The target is a bacterial DNA polymerase beta.

Target sequence: MTEKVLDSIVQQIIGRILSVVKPTQVLLFGSAARGNMGANSDIDLLVVVPNGVHRRRTTQNIYRNMLGVGFAADIVVVTEDDIESYRNVESSVIHPALTEGRIVYAA

Starting nanobody, numbered sequentially: EVQLVESGGGLVQAGESLRLSCAASGSLEDYDRIGWYRQPPGKQREGVAAIALDDGIGYAESVKGRFAISKANAKNTVYLQMNSLRPEDTAVYYCKVLIDFFMYWGQGTQVTVSS

Computed backbone of the complex, before any changes:
Amino acid sequence: MTEKVLDSIVQQIIGRILSVVKPTQVLLFGSAARGNMGANSDIDLLVVVPNGVHRRRTTQNIYRNMLGVGFAADIVVVTEDDIESYRNVESSVIHPALTEGRIVYAA
Amino acid sequence: EVQLVESGGGLVQAGESLRLSCAASGSLEDYDRIGWYRQPPGKQREGVAAIALDDGIGYAESVKGRFAISKANAKNTVYLQMNSLRPEDTAVYYCKVLIDFFMYWGQGTQVTVSS
């Protein structure tokens, strides 16, 4: 998979996310962030939303809107409070998303 | 914490079927996503099938119509039914769950499909 194909897939997924919620930013992390891509490679996205957004319902709505696209994409929805609480918890995905991830959308 | 153990792998001939199981040590009732992934020899890991929170199901194009993902919440177990197996399906198969801010992976189970 070329960098151009990765960018196209990620932009399509971002469009699906934006139809559900207005995040403050979205970070790409994991193997895709490190440039290692096949056609069905892991795409890991951290979707940062404002406090007060219902995290679990938003996650459900995003995945419902993702059918047929990005089946290999893991979407983790976090509030800004979640980031503050978990940024230093190394077992959470928030930590590597903040230390190794790259911003692919910013409001 | 959730520990995941895959089972059901083995050596089969092309055209045969296998059913993989992924047993979780804890509750999967609040998972955001459960998926099966595979790593073919010498290649990067790739997605195979996934179930989301609302039971929406997705498959890789290469396995549509041949593989079926399912879950049994009462058993905290996810299954992958693999029919019409082909040599290119040879891989280590992993299950993964996403719960809140945590990803949990199994150790993997080998599937080898001989021609």
């Amino acid at each position: 998979m070329t960098e151009k194909v990765l960018d196209s897939i990620v932009q399509q997924i971002i469009g699906r996310i934006l139809s559900v919620v207005k995040p403050t930013q979205v970070l790409l992390f994991g193997s895709a962030a490190r440039g290692n891509m096949g056609a069905n490679s892991d795409i890991d996205l951290l979707v940062v939303v404002p406090n007060g957004v219902h995290r679990r319902r938003t996650t459900q709505n995003i995945y419902r809107n993702m059918l047929g696209v990005g089946f290999a994409a893991d979407i983790v929805v976090v509030t800004e409070d979640d980031i503050e609480s978990y940024r230093n918890v190394e077992s959470s995905v928030i930590h590597p998303a903040l230390t190794e991830g790259r911003i692919v959308y910013a409001a | 914490e959730v520990q995941l153990v895959e089972s059901g792998g083995g050596l089969v001939q092309a055209g045969e079927s296998l059913r993989l199981s992924c047993a979780a040590s804890g509750s999967l009732e609040d998972y955001d996503r459960i998926g099966w992934y595979r790593q073919p020899p010498g290649k990067q890991r790739e997605g195979v099938a996934a179930i989301a929170l609302d039971d929406g199901i997705g498959y890789a194009e290469s396995v549509k119509g041949r593989f079926a993902i399912s879950k049994a919440n009462a058993k905290n177990t996810v299954y992958l039914q693999m029919n019409s197996l082909r040599p290119e399906d040879t891989a280590v198969y992993y299950c993964k769950v996403l719960i809140d801010f945590f990803m949990y992976w199994g150790q993997g189970t080998q599937v080898t499909v001989s021609s």

Nothing here is measured: every structure and every effect on binding is a model's prediction.

## Leu53Pro

The binder's Leu53, in CDR2, rests against target Gln60. With proline there, predicted binding is about as strong as in the starting design, which remains the baseline. Proline keeps the Gln60 contact, and losing the salt bridge from binder Arg45 to target Asp42 seems to cost little.

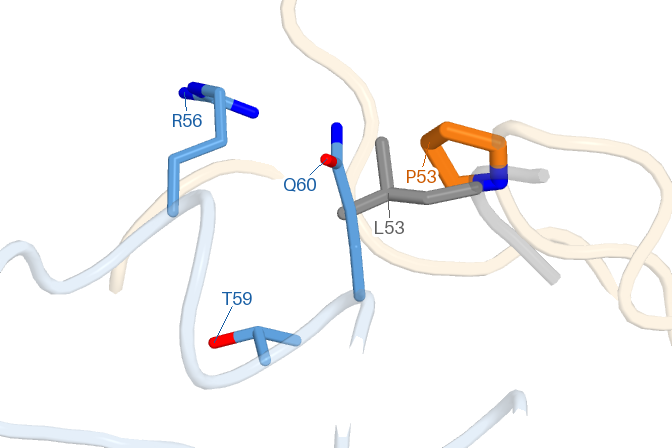
Leu53Pro, with the old side chain gray, the new one orange, and target Arg56, Thr59 and Gln60 blue. Only one of the repeated predictions is pictured each time, with dashes for its possible hydrogen bonds; the discussion ignores those that don't recur across predictions.

## Asp54Asn and Phe102Ile

Binder Asp54 forms a salt bridge with target Arg64, while Phe102 in CDR3 lies against target Ser91 and Ser92. Binding-wise, the double mutant is predicted to be impaired. Both new side chains only graze those partners, so either swap could be responsible.

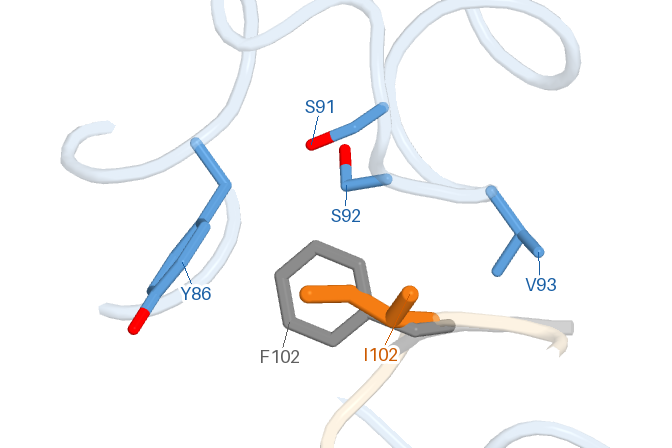
Phe102Ile beside target Tyr86, Ser91, Ser92 and Val93.

## Arg33Ser

Arg33 in CDR1 touches target Tyr63 and Phe71, hydrogen-bonds to the backbone of Phe71 and Ala73, and pairs with Asp74. The serine mutant is expected to bind less avidly than the baseline. Serine keeps only the Tyr63 contact, and the binder shifts, probably because a short, neutral side chain cannot anchor it to Asp74.

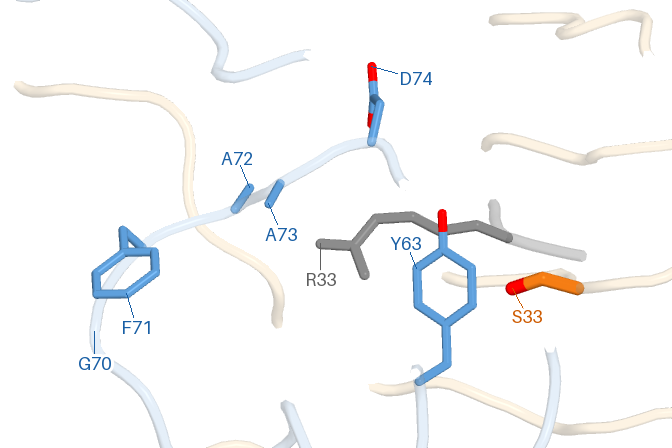
Arg33Ser beside target Tyr63, Phe71, Ala73 and Asp74.

## Arg33Lys

This swap puts lysine in place of the same arginine, the partner of target Asp74. It increases the binder's predicted affinity and becomes the baseline. Lysine preserves the salt bridge, backbone hydrogen bonds and Tyr63 contact but stops leaning on target Phe71. These contacts don't explain its advantage over arginine.

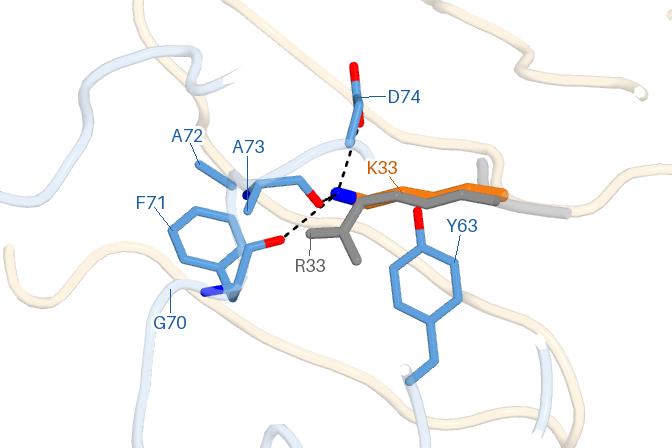
Arg33Lys beside target Tyr63, Phe71, Ala73 and Asp74.

## Asp30Asn and Leu53Tyr

The backbone of Asp30 in CDR1 hydrogen-bonds to target Arg56, and binder Leu53 now touches target Thr59 and Gln60. Given both swaps, the model expects essentially unaltered binding, and neither is kept. Asn30 only brushes Arg56. Tyr53 reaches target Tyr63 and hydrogen-bonds to Arg64 and the Gln60 backbone, but binder Asp54 loses its salt bridge. Gains and losses may cancel.

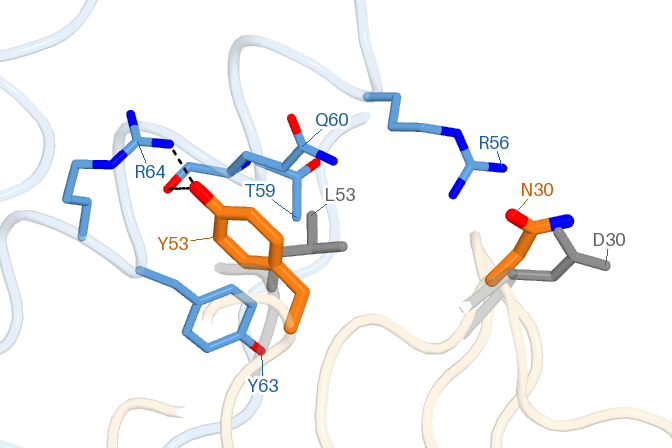
Leu53Tyr and Asp30Asn with target Arg56, Gln60, Tyr63 and Arg64.

## Ala50Leu

Ala50 in CDR2 makes only glancing contact with target Phe71. In the leucine mutant, predicted binding is far weaker than in the baseline. Leucine presses against Phe71, and binder Lys33 loses its hydrogen bond to that residue's backbone. The added bulk probably crowds the lysine's site.

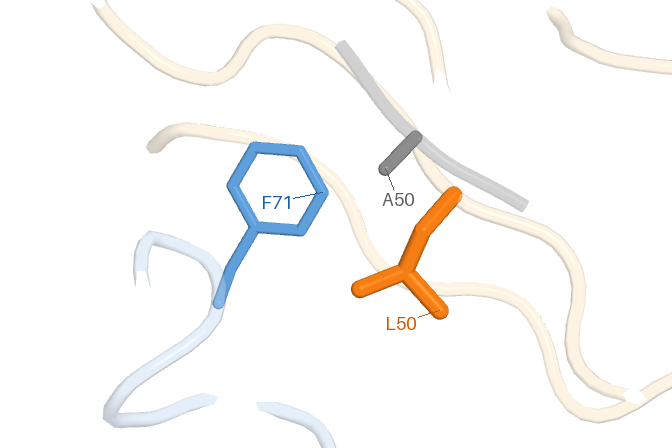
Ala50Leu next to target Phe71.

## Phe101Val

Phe101 in CDR3 nestles among target Arg55, Val78, Asp82, Tyr86 and Ile94, with a backbone-to-backbone hydrogen bond to Val93. Binding-wise, the valine mutant is predicted to be about unchanged, so phenylalanine stays. Valine holds the backbone bond and touches target Tyr86, Ser92 and Ile94, which may be enough.

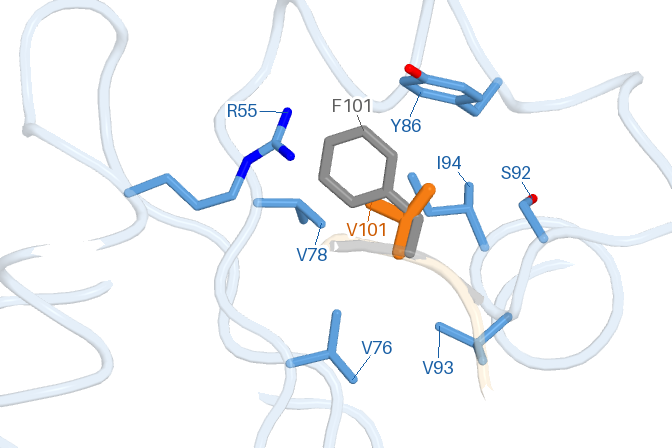
Phe101Val among target Arg55, Val78, Tyr86, Val93 and Ile94.

## Asp100Trp

Asp100 in CDR3 makes a salt bridge with target Arg55. The tryptophan mutant is expected to bind much as the baseline does, and is set aside. Its ring lies against Arg55, so packing may make up for the lost charge pair.

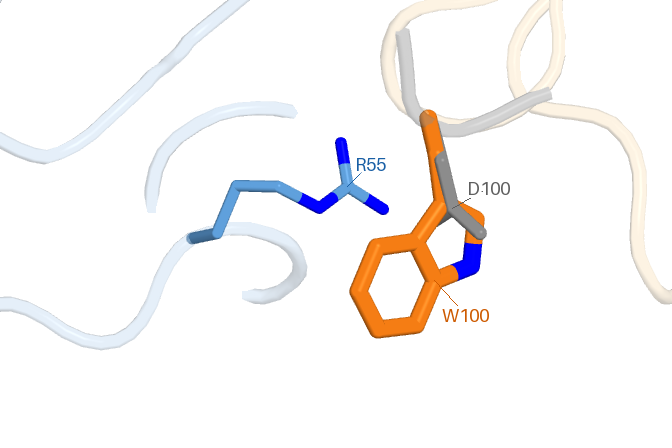
Asp100Trp next to target Arg55.

## Asp30Gln and Lys33Ile

Binder Asp30 holds target Arg56 through its backbone, while binder Lys33 engages target Tyr63, Asp74 and the nearby backbone. Together, these swaps decrease predicted affinity. Gln30 keeps its backbone bond, but Ile33 retains only the Tyr63 contact. As with serine, the missing polar bonds at position 33 are a likely cause, though this pair cannot isolate it.

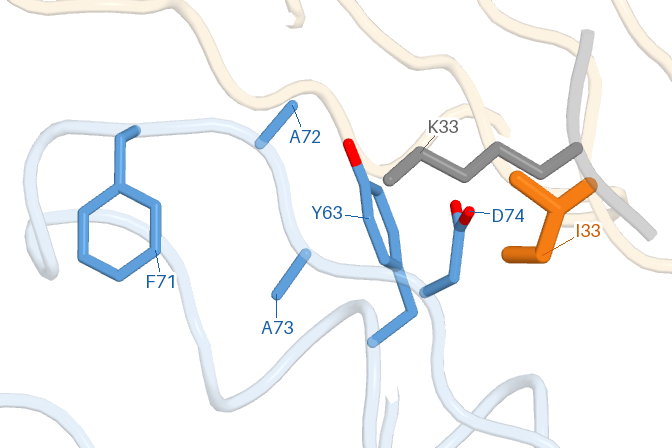
Lys33Ile beside target Tyr63, Phe71, Ala73 and Asp74.

## Gly56Ile

Gly56 in CDR2 has no lasting contact with the target. Given isoleucine there, the model expects improved binding, and the swap joins Lys33 in the baseline. The new side chain settles against Tyr63 and Arg64 on a target helix. Burying that surface probably outweighs the loss of binder Asp30's backbone hydrogen bond.

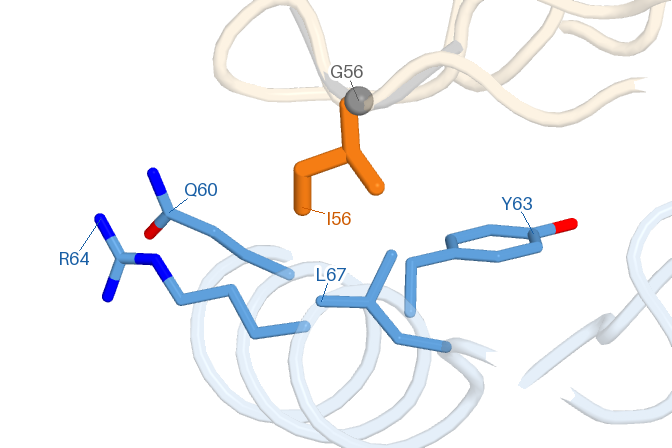
Gly56Ile with target Gln60, Tyr63, Arg64 and Leu67.

## Phe102Leu

Binder Phe102 now contacts target Tyr86 as well as Ser91 and Ser92. In the leucine mutant, computed binding is weaker than in the baseline. Leucine keeps the serines but misses Tyr86, and binder Met103 loses touch with target Phe29 and Asp44. A flat ring may fit this loop better than a branched side chain.

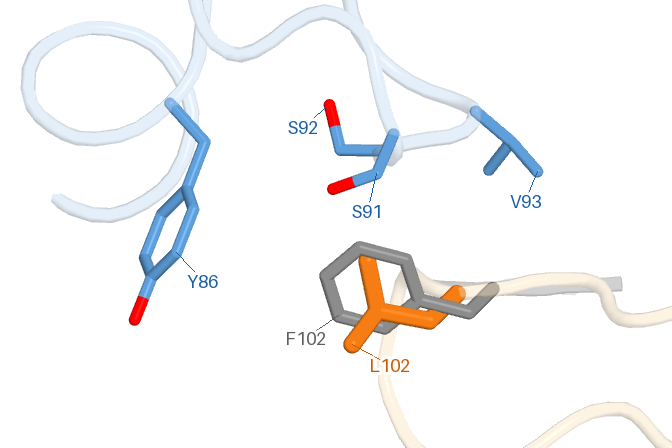
Phe102Leu beside target Tyr86, Ser91, Ser92 and Val93.

## Asp54Thr and Phe101Tyr

Binder Asp54 bonds with target Gln60 and Arg64, and binder Phe101 occupies its pocket beside target Asp82. Binding-wise, this mutant is modelled as roughly unchanged, and the baseline stands. Tyr101 adds a hydrogen bond to Asp82, while Thr54 lets go of the target. The effects could offset each other, or both be small.

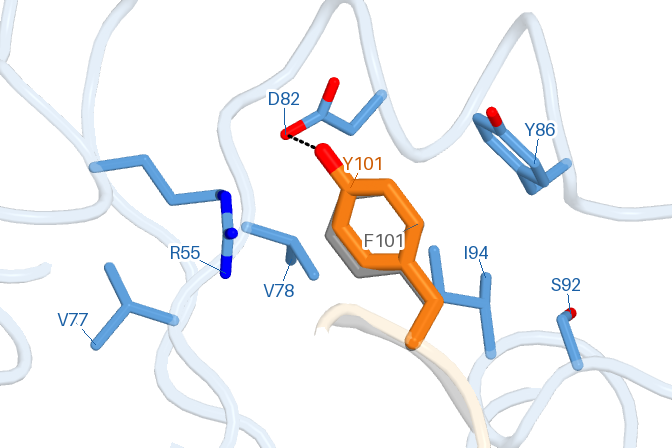
Phe101Tyr among target Arg55, Val78, Asp82, Tyr86 and Ile94.

## Asp54Gly and Gly58Phe

In CDR2, Asp54 engages target Gln60 and Arg64, whereas Gly58 hardly reaches target Phe71. The double mutant is expected to bind more avidly than the baseline, and both swaps carry forward. Gly54 gives up the salt bridge, but Phe58 covers target Tyr63, Met66 and Leu67, and binder Ile56 also reaches Leu67. Burying this hydrophobic patch is a plausible explanation, although neither swap is tested alone.

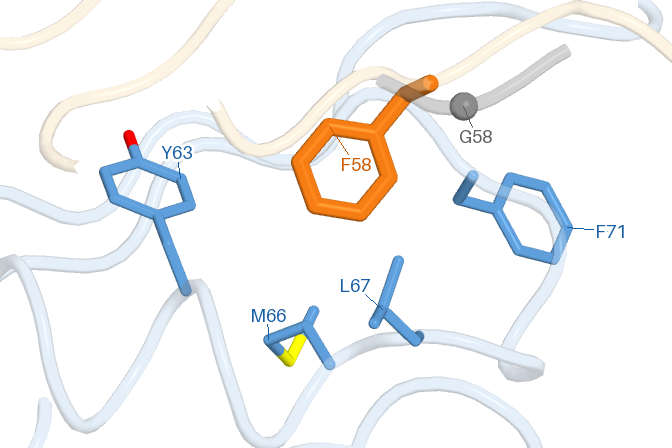
Gly58Phe with target Tyr63, Met66, Leu67 and Phe71.

## Leu53Ile and Met103Ala

Binder Leu53 sits against target Arg56, Thr59 and Gln60, and Met103 in CDR3 against target Phe29, Asp74 and Val93. These swaps do not appreciably alter predicted affinity and are dropped. Ile53 keeps leucine's partners, while Ala103 merely skims Val93, suggesting that methionine's packing is dispensable.

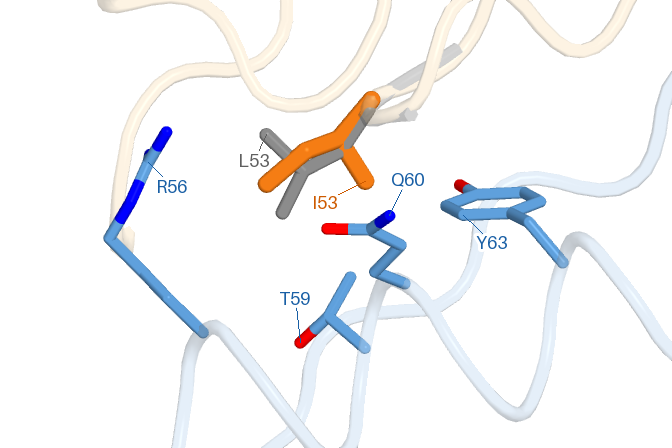
Leu53Ile with target Arg56, Thr59, Gln60 and Tyr63.

## Leu53Ile and Phe102His

The same swap at the helix-facing Leu53 now accompanies histidine in place of binder Phe102, which touches target Tyr86, Ser91 and Ser92. Given this pair, the model expects largely unaltered binding, so the baseline holds. Ile53 again keeps its contacts. His102 misses Tyr86 but stays on the serines and hydrogen-bonds to Ser91, so its polar ring may supply what leucine could not.

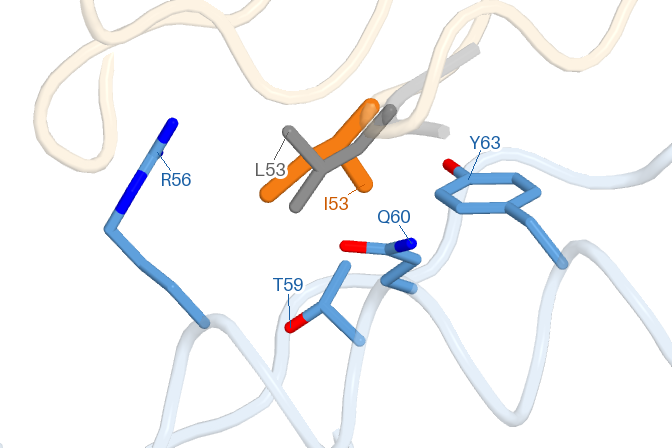
Leu53Ile near target Arg56, Thr59, Gln60 and Tyr63.

## Lys33Tyr

Binder Lys33 now touches target Tyr63, hydrogen-bonds to the backbone of Ala72 and Ala73, and pairs with Asp74. In the tyrosine mutant, predicted binding is far weaker than in the baseline. Tyrosine keeps only the Tyr63 contact, and the binder moves. A bulky, neutral ring seems poorly suited to a site lined with backbone oxygens and a carboxylate.

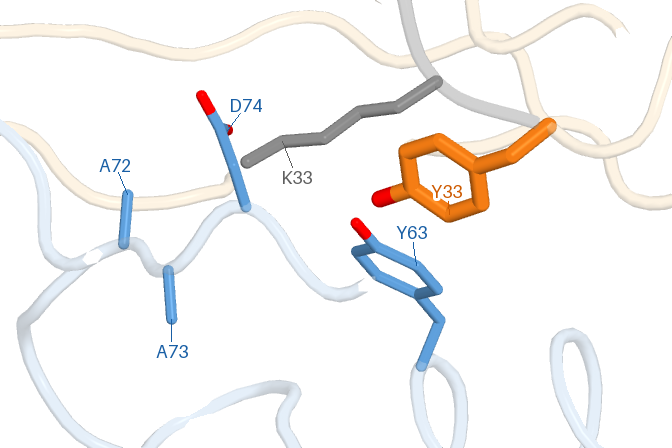
Lys33Tyr beside target Tyr63, Ala72, Ala73 and Asp74.

## What this target wants

The best design combines Arg33Lys, Asp54Gly, Gly56Ile and Gly58Phe, and is predicted to bind far better than the starting nanobody.

Final sequence: EVQLVESGGGLVQAGESLRLSCAASGSLEDYDKIGWYRQPPGKQREGVAAIALGDIIFYAESVKGRFAISKANAKNTVYLQMNSLRPEDTAVYYCKVLIDFFMYWGQGTQVTVSS

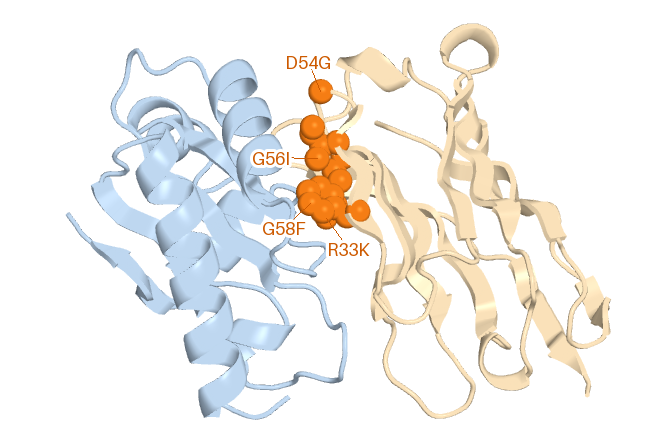
The final complex, with the target pale blue, the binder pale orange and side chains that differ from the start as orange spheres.

The predictions favor a long, positively charged side chain at binder position 33, preferably lysine, to meet target Asp74 and the adjacent backbone. They also favor hydrophobic cover for the target surface around Tyr63, Met66 and Leu67. In the binder, isoleucine at 56 helps alone, and phenylalanine at 58 helps as a pair with glycine at 54.

In CDR3, position 102 appears to prefer a ring, either phenylalanine or histidine, against target Ser91 and Ser92. Binder positions 53, 100, 101 and 103 are more forgiving, though every swap at 101 preserves its backbone bond to target Val93. The swaps the predictions argue against are neutral residues at binder position 33, leucine's bulk in place of the small Ala50, and branched aliphatic side chains at 102.